# Mutating a minibinder against a response regulator

The target is a response regulator receiver protein from Terriglobia.

Target sequence: MAYITLLGLENDLAEQLTDVLGAQQHHVRITDSVDDAVRQGADIVFSTGDAPNYRELIRELASRAGDLAVVVVSRFPENSRWLDALELGAADYCGAPFEPVMMRWLVDSVMRRPRAAAA

Starting binder: PTVRERIEEIFEGRASEQQISLLEDVYLKAREKESLRRAERYIRTIAALIKIRFEGSLIEEYGMTLEEIDEAFRRVVPVLLEFAREYFRRYRN

Modelled complex:
């Protein structure tokens, strides 16, 4: 069981992630606030990769909670966005559709993965 | 042979097209780094993360063992480095 915060996701993506992660017995909370995400002390934060300020959000999370694993979420996943997220220091990247088996692999790997170093 | 063809040979059909494409894209992004040293660091760092992310699917969908996955990535990283070094030598000085 992991403690997961969904930060700044569009409602339909947040609902889909809550459903799939909750079915896998994870504790899921939703917020639009970096302050709340930091205070909640989550194991993983899923943060939007579709907003223009997403890089700033990742940097702010890293500066305030350096041990927090951040997963970037895109509605339309692309390899270039995946690699960009890793370069920013995110632990991983995912996009819709959120298939249950793939999400299990993702959470398991993130909980065991060392954080990516900035290149 | 192209970098993609070399990666495909290493996996011997035991990886998806998306997985092969992501590894090729690591090399393509490495070419854009400020220096060869930066490109090499990028390749090593990112390939290690990708290996961890791919393990579940390589085991379950393609039947690879952890040892086979480790060996494949031990062969992939030098290929990416080889191509990056040649690119920098030829086009980036």
């Amino acid at each position: 069981m992991a403690y997961i915060t969904l930060l700044g996701l569009e409602n339909d993506l947040a609902e889909q992630l809550t459903d799939v992660l909750g079915a896998q017995q994870h504790h899921v909370r939703i917020t639009d606030s970096v302050d709340d995400a930091v205070r909640q002390g989550a194991d993983i934060v899923f943060s939007t990769g579709d907003a223009p300020n997403y890089r700033e959000l990742i940097r702010e999370l890293a500066s305030r909670a350096g041990d927090l694993a951040v997963v970037v979420v895109s509605r339309f996943p692309e390899n270039s966005r995946w690699l960009d997220a890793l370069e920013l220091g995110a632990a991983d990247y995912c996009g819709a559709p959120f298939e249950p088996v793939m999400m299990r692999w993702l959470v398991d790997s993130v909980m065991r993965r060392p954080r990516a170093a900035a290149a | 042979p192209t970098v993609r063809e070399r990666i495909e040979e290493i996996f011997e059909g035991r990886a998806s097209e998306q997985q092969i494409s992501l590894l090729e894209d690591v090399y393509l992004k490495a070419r854009e780094k400020e220096s060869l040293r930066r490109a090499e660091r990028y390749i090593r760092t990112i390939a290690a993360l990708i290996k961890i992310r791919f393990e579940g699917s390589l085991i379950e969908e393609y039947g690879m063992t952890l040892e086979e996955i480790d060996e494949a990535f031990r062969r992939v990283v030098p290929v990416l480095l080889e191509f990056a070094r040649e690119y920098f030598r030829r086009y980036r000085n």

All structures and binding effects here are predicted by computation; none has been measured.

## 1. Mutant K29Q

What happens to predicted binding if we go with K29Q? It improves. In binder helix 2, Lys29 rests against target Leu83 and forms salt bridges with Asp84 and Glu87. Neutral glutamine only grazes target Ser80 and Leu83, and binder Tyr42 loses its hydrogen bond to target Glu87. These losses do not explain the gain, but the mutant becomes our parent sequence.

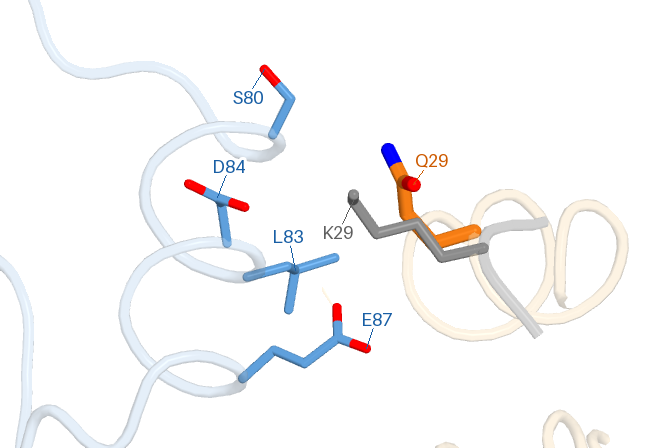
K29Q, with the old side chain gray, the new one orange, and target Ser80, Leu83, Asp84 and Glu87 blue. Dashes in these pictures mark polar contacts in a single prediction; the discussion ignores those that don't recur across predictions.

## 2. Mutant R14K, G56L, S57M, P78E

How do R14K, G56L, S57M and P78E affect modelled binding strength? It increases. In binder helix 3, Gly56 hardly reaches target Trp105, whereas leucine lies against Trp105, Asp108 and Arg112. Met57 keeps serine's contact with that tryptophan. Elsewhere, binder Gln18 meets target Trp82, and binder Arg53 gains a hydrogen bond to the backbone of target Tyr93.

Binder positions 14 (loop) and 78 (helix 4) make no lasting target contact before or after, so nonpolar cover for Trp105 is the likeliest explanation, though no mutation is tested alone. All four enter the parent sequence.

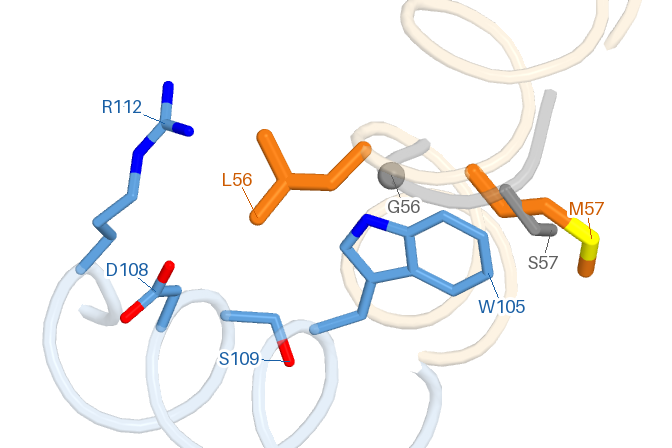
G56L and S57M beside target Trp105, Asp108, Ser109 and Arg112.

## 3. Mutant L22I, I46R, L49F, L56F

Is combining L22I, I46R, L49F and L56F beneficial, detrimental or neutral? Strongly detrimental, by prediction, and no reliable binding arrangement emerges. In the parent sequence, Leu22 contacts target Asn79, Trp82 and Leu83, Ile46 and Leu49 meet target Leu86, and Leu56 covers target Trp105. Added charge and bulk may disrupt this largely nonpolar fit.

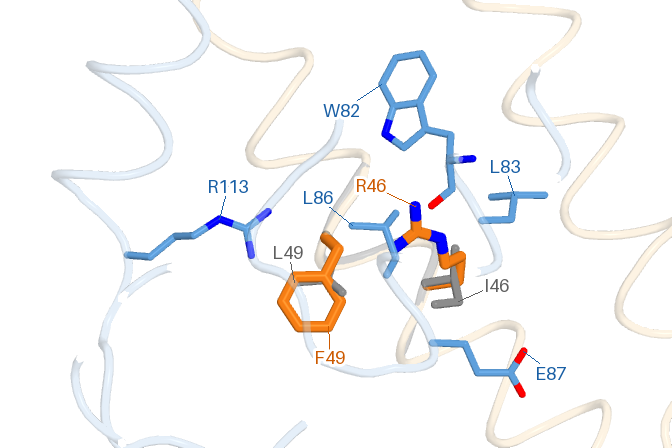
L49F and I46R laid onto the parent pose, near target Trp82, Leu86 and Glu87.

## 4. Mutant I46W, F54M, M57Q, E61L

What do I46W, F54M, M57Q and E61L do to expected affinity? They reduce it sharply. The original residues, all in helix 3, touch target Leu86 (Ile46), Trp82 (Phe54) and Trp105 (Met57 and Glu61). Tryptophan might crowd position 46, but the mutant cannot be placed with confidence, so the cause stays open.

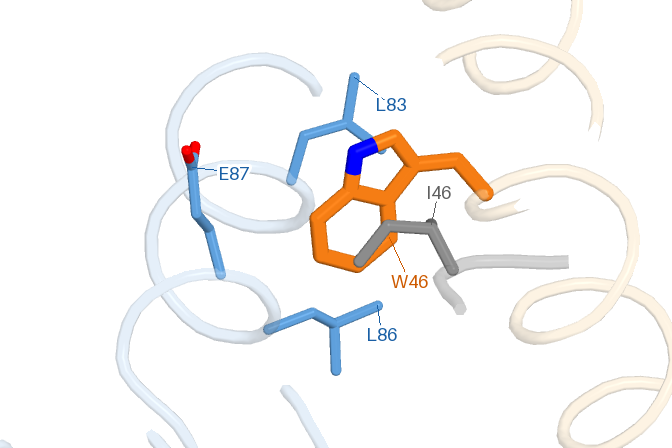
I46W with target Leu83, Leu86 and Glu87.

## 5. Mutant S21N, K33R, L56T, M57I

Do S21N, K33R, L56T and M57I make this a weaker binder? Yes, much weaker in the prediction, and it sits differently. Binder position 21 loses its hydrogen bond to target Asn79, and loop position 33 its salt bridge to target Glu87. Thr56 keeps target Trp105 but releases Asp108 and Arg112, while binder Ile57 touches target Met102 and Trp105. We cannot single out one cause.

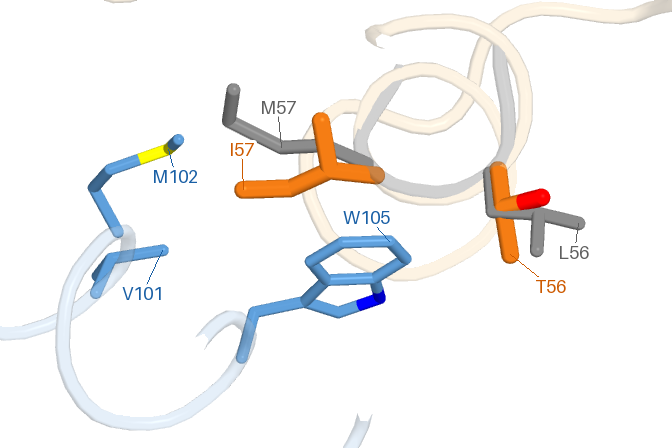
L56T and M57I near target Val101, Met102 and Trp105, with the old binder laid onto the new pose.

## 6. Mutant I50K

Does I50K strengthen or weaken the modelled complex? It weakens it greatly, leaving no dependable pose. Ile50, in binder helix 3, only brushes target Leu83 and Leu86, so lost contact explains little. A charge may be costly beside those leucines, or isoleucine may support the binder's own fold.

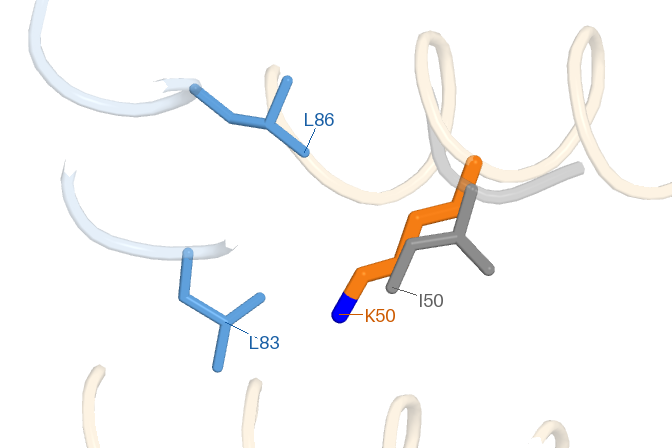
I50K beside target Leu83 and Leu86.

## 7. Mutant L22S

What happens if we choose L22S? Predicted binding gets far weaker. Leu22, in binder helix 2, nestles against target Asn79, Trp82 and Leu83. With serine, the binder shifts and this position makes only a backbone hydrogen bond to Asn79. A small polar residue apparently cannot replace leucine's hydrophobic packing.

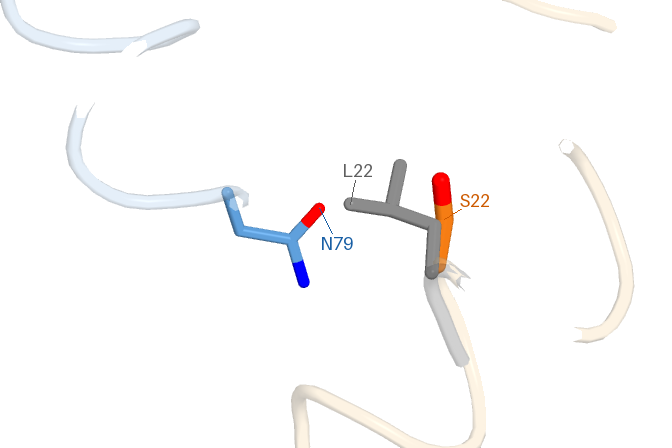
L22S and target Asn79, with the old binder laid onto the new pose.

## 8. Mutant L22V, I52Q, R53V, E61L

What is the impact of L22V, I52Q, R53V and E61L? Computed binding strength falls steeply. Val22 retains only target Trp82, and Gln52 loosens helix 3's hold on target Ser109 and Arg113. Val53 still touches target Trp82 and Asp92 but cannot supply arginine's salt bridge or hydrogen bond. Leu61 leaves target Trp105, and binder Glu60 loses its polar links to target Arg104 and Trp105. Contacts gained elsewhere evidently do not compensate.

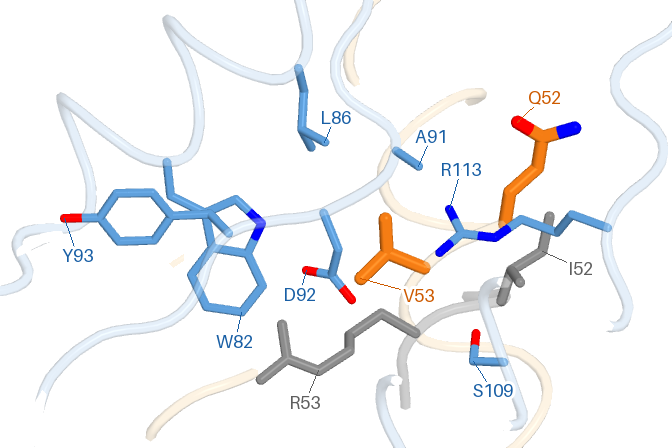
R53V and I52Q with target Trp82, Asp92, Tyr93, Ser109 and Arg113.

## 9. Mutant D25S

Would you call D25S beneficial, detrimental or neutral? The prediction is about neutral. In binder helix 2, serine gives up aspartate's packing against target Asn79 but still hydrogen-bonds to it, suggesting that the charge is dispensable. The parent sequence keeps Asp25.

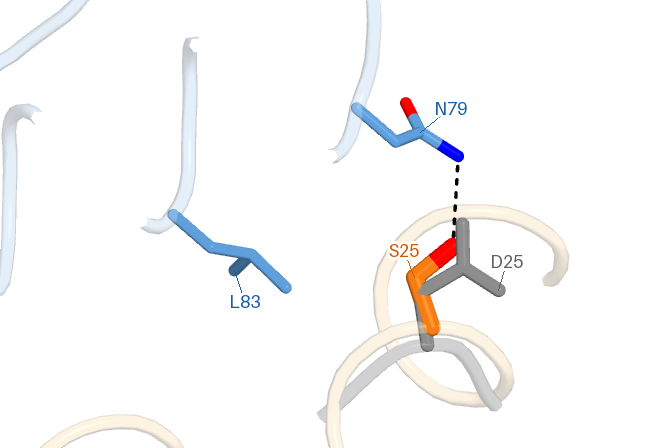
D25S beside target Asn79 and Leu83.

## 10. Mutant L49Q

What does L49Q do to predicted affinity? It leaves it roughly alone. Glutamine reaches from binder helix 3 to target Leu86, as leucine does, perhaps using its methylene groups while its amide stays near water. Leu49 is retained.

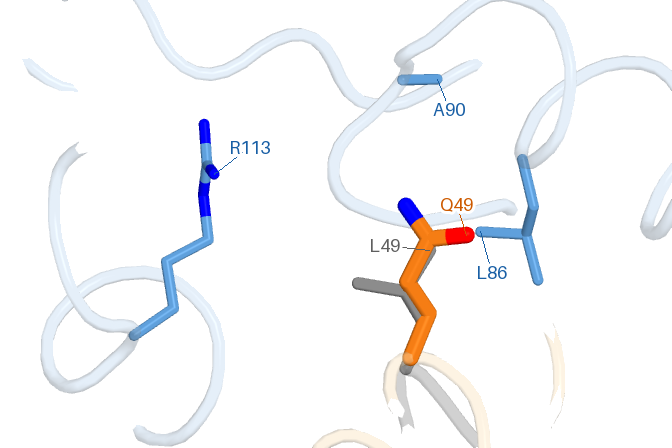
L49Q with target Leu86, Ala90 and Arg113.

## 11. Mutant I46N

Does I46N make this a weaker binder? Yes, it is predicted to be far weaker. This helix 3 position leaves target Leu86 for Leu83 and Glu87, hydrogen-bonding to the latter. Among other changes, binder Lys33 loses its salt bridge to Glu87, while binder Arg53 loses its bond to target Tyr93 and approaches the like-charged Arg113. Nonpolar contact with Leu86 may keep the wider interface aligned.

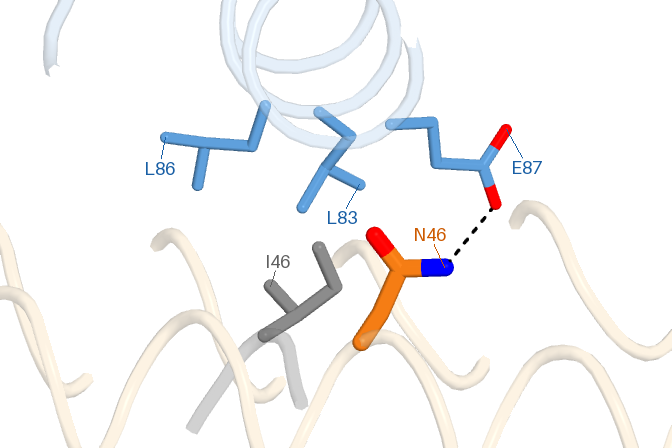
I46N beside target Leu83, Leu86 and Glu87.

## 12. Mutant S21E, R53E, E55M, E60Y

Do S21E, R53E, E55M and E60Y strengthen or weaken the computed complex? They weaken it severely, and its geometry becomes uncertain. Binder Glu55 only skims target Arg112, but Ser21, Arg53 and Glu60 of the parent sequence all make polar bonds across the interface. Reversing the charge that faces target Asp92 is a plausible contributor, though it is not isolated.

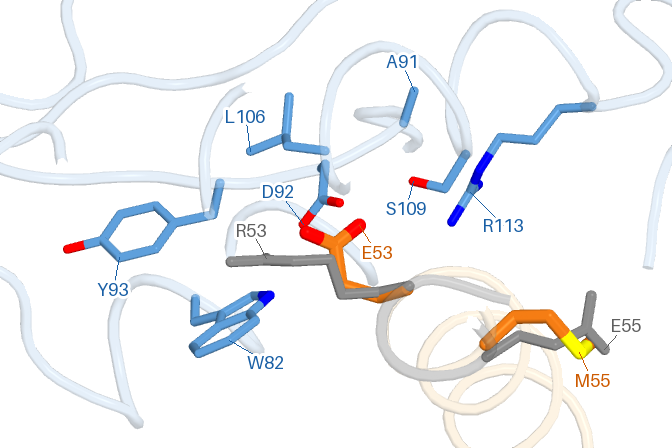
R53E and E55M laid onto the parent pose, near target Trp82, Asp92 and Arg113.

## 13. Mutant S21R, Y42V, F54L, E60K

What happens to binding with S21R, Y42V, F54L and E60K? It is expected to get much weaker, with no trustworthy placement. Helix 3 gives up the aromatic rings that meet target Glu87 and Trp82, and bulky arginine replaces the serine facing target Asn79. Binder Lys60 could also repel target Arg104, which glutamate attracts. Any of these may matter.

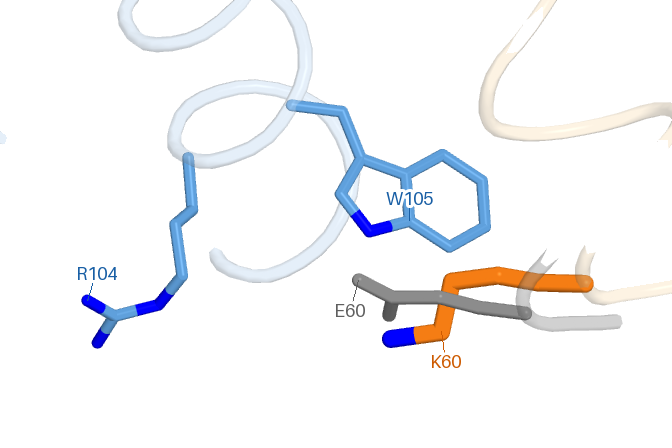
E60K with target Arg104 and Trp105.

## 14. Mutant L49Y

How does L49Y affect modelled binding strength? It is essentially unaffected. Tyrosine keeps target Leu86, reaches Arg113 and hydrogen-bonds to Trp82 and Asp92. Meanwhile, binder Val26 and Glu61 lose touch with target Leu83 and Trp105, respectively. Gains and losses may cancel, and the parent sequence stands.

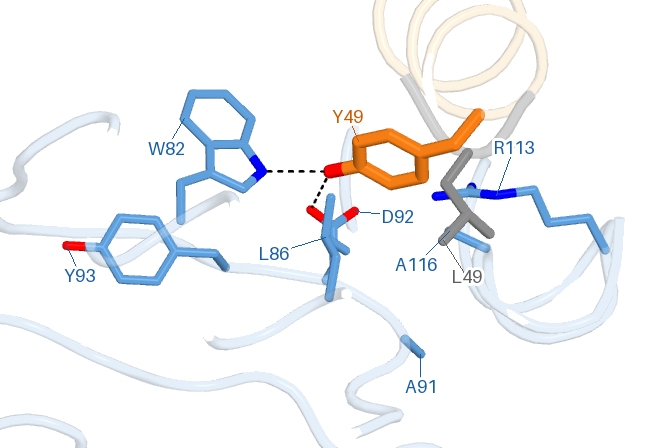
L49Y among target Trp82, Leu86, Asp92 and Arg113.

## 15. Mutant S21L

Which label suits S21L: beneficial, detrimental or neutral? Detrimental, according to the prediction. Ser21, in binder helix 2, hydrogen-bonds to target Asn79. Leucine has no hydroxyl and instead rests on target Pro77 in an altered pose, suggesting that the small polar residue helps position the helix.

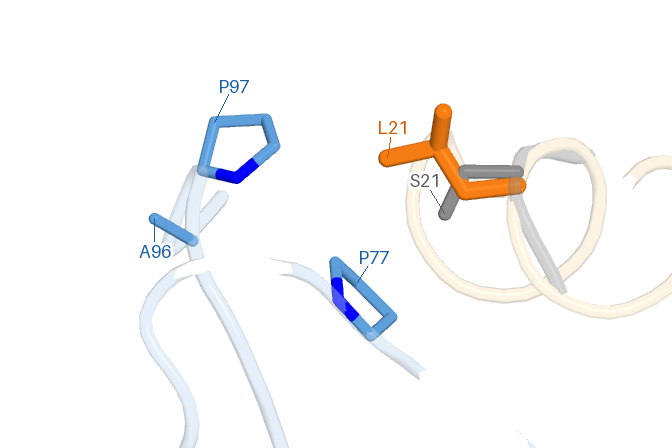
S21L near target Pro77, Ala96 and Pro97, with the old binder laid onto the new pose.

## 16. Mutant Q18S, I50F, I52V, E60M

What do Q18S, I50F, I52V and E60M do to computed affinity? They reduce it greatly, and no convincing complex forms. Binder positions 18 and 52 get shorter, possibly withdrawing from target Trp82 and from Ser109 and Arg113. Binder Phe50 adds bulk near the target's leucines, and methionine cannot reproduce Glu60's salt bridge to target Arg104. Their separate effects are unknown.

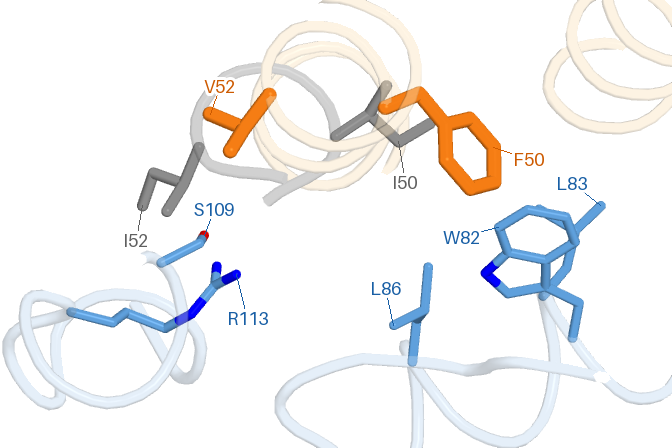
I50F and I52V with target Trp82, Leu83, Leu86, Ser109 and Arg113.

## What does this target want?

The best design is mutant 2, carrying R14K, K29Q, G56L, S57M and P78E. It is predicted to bind far better than the starting binder.

Final sequence: PTVRERIEEIFEGKASEQQISLLEDVYLQAREKESLRRAERYIRTIAALIKIRFELMLIEEYGMTLEEIDEAFRRVVEVLLEFAREYFRRYRN

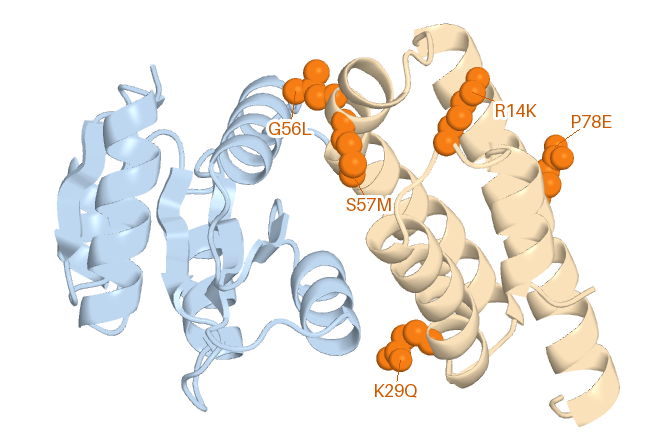
The final complex, with the target pale blue, the binder pale orange and side chains that differ from the start as orange spheres.

The predictions favor aliphatic residues at binder positions 22, 46 and 50, facing the target patch of Trp82, Leu83 and Leu86. A lone polar or charged replacement is very costly at each. They also favor small, hydrogen-bonding Ser21 beside target Asn79, and glutamine over lysine at binder position 29.

Combined mutations suggest, less firmly, keeping nonpolar Leu56 and Met57 over target Trp105, along with binder Lys33, Arg53 and Glu60 opposite target Glu87, Asp92 and Arg104, respectively. Binder position 25 tolerates serine, and position 49 glutamine or tyrosine, without clear gain. Overall, the predictions favor preserving hydrophobic cover and avoiding charge reversals at these salt bridges, rather than simply adding contacts.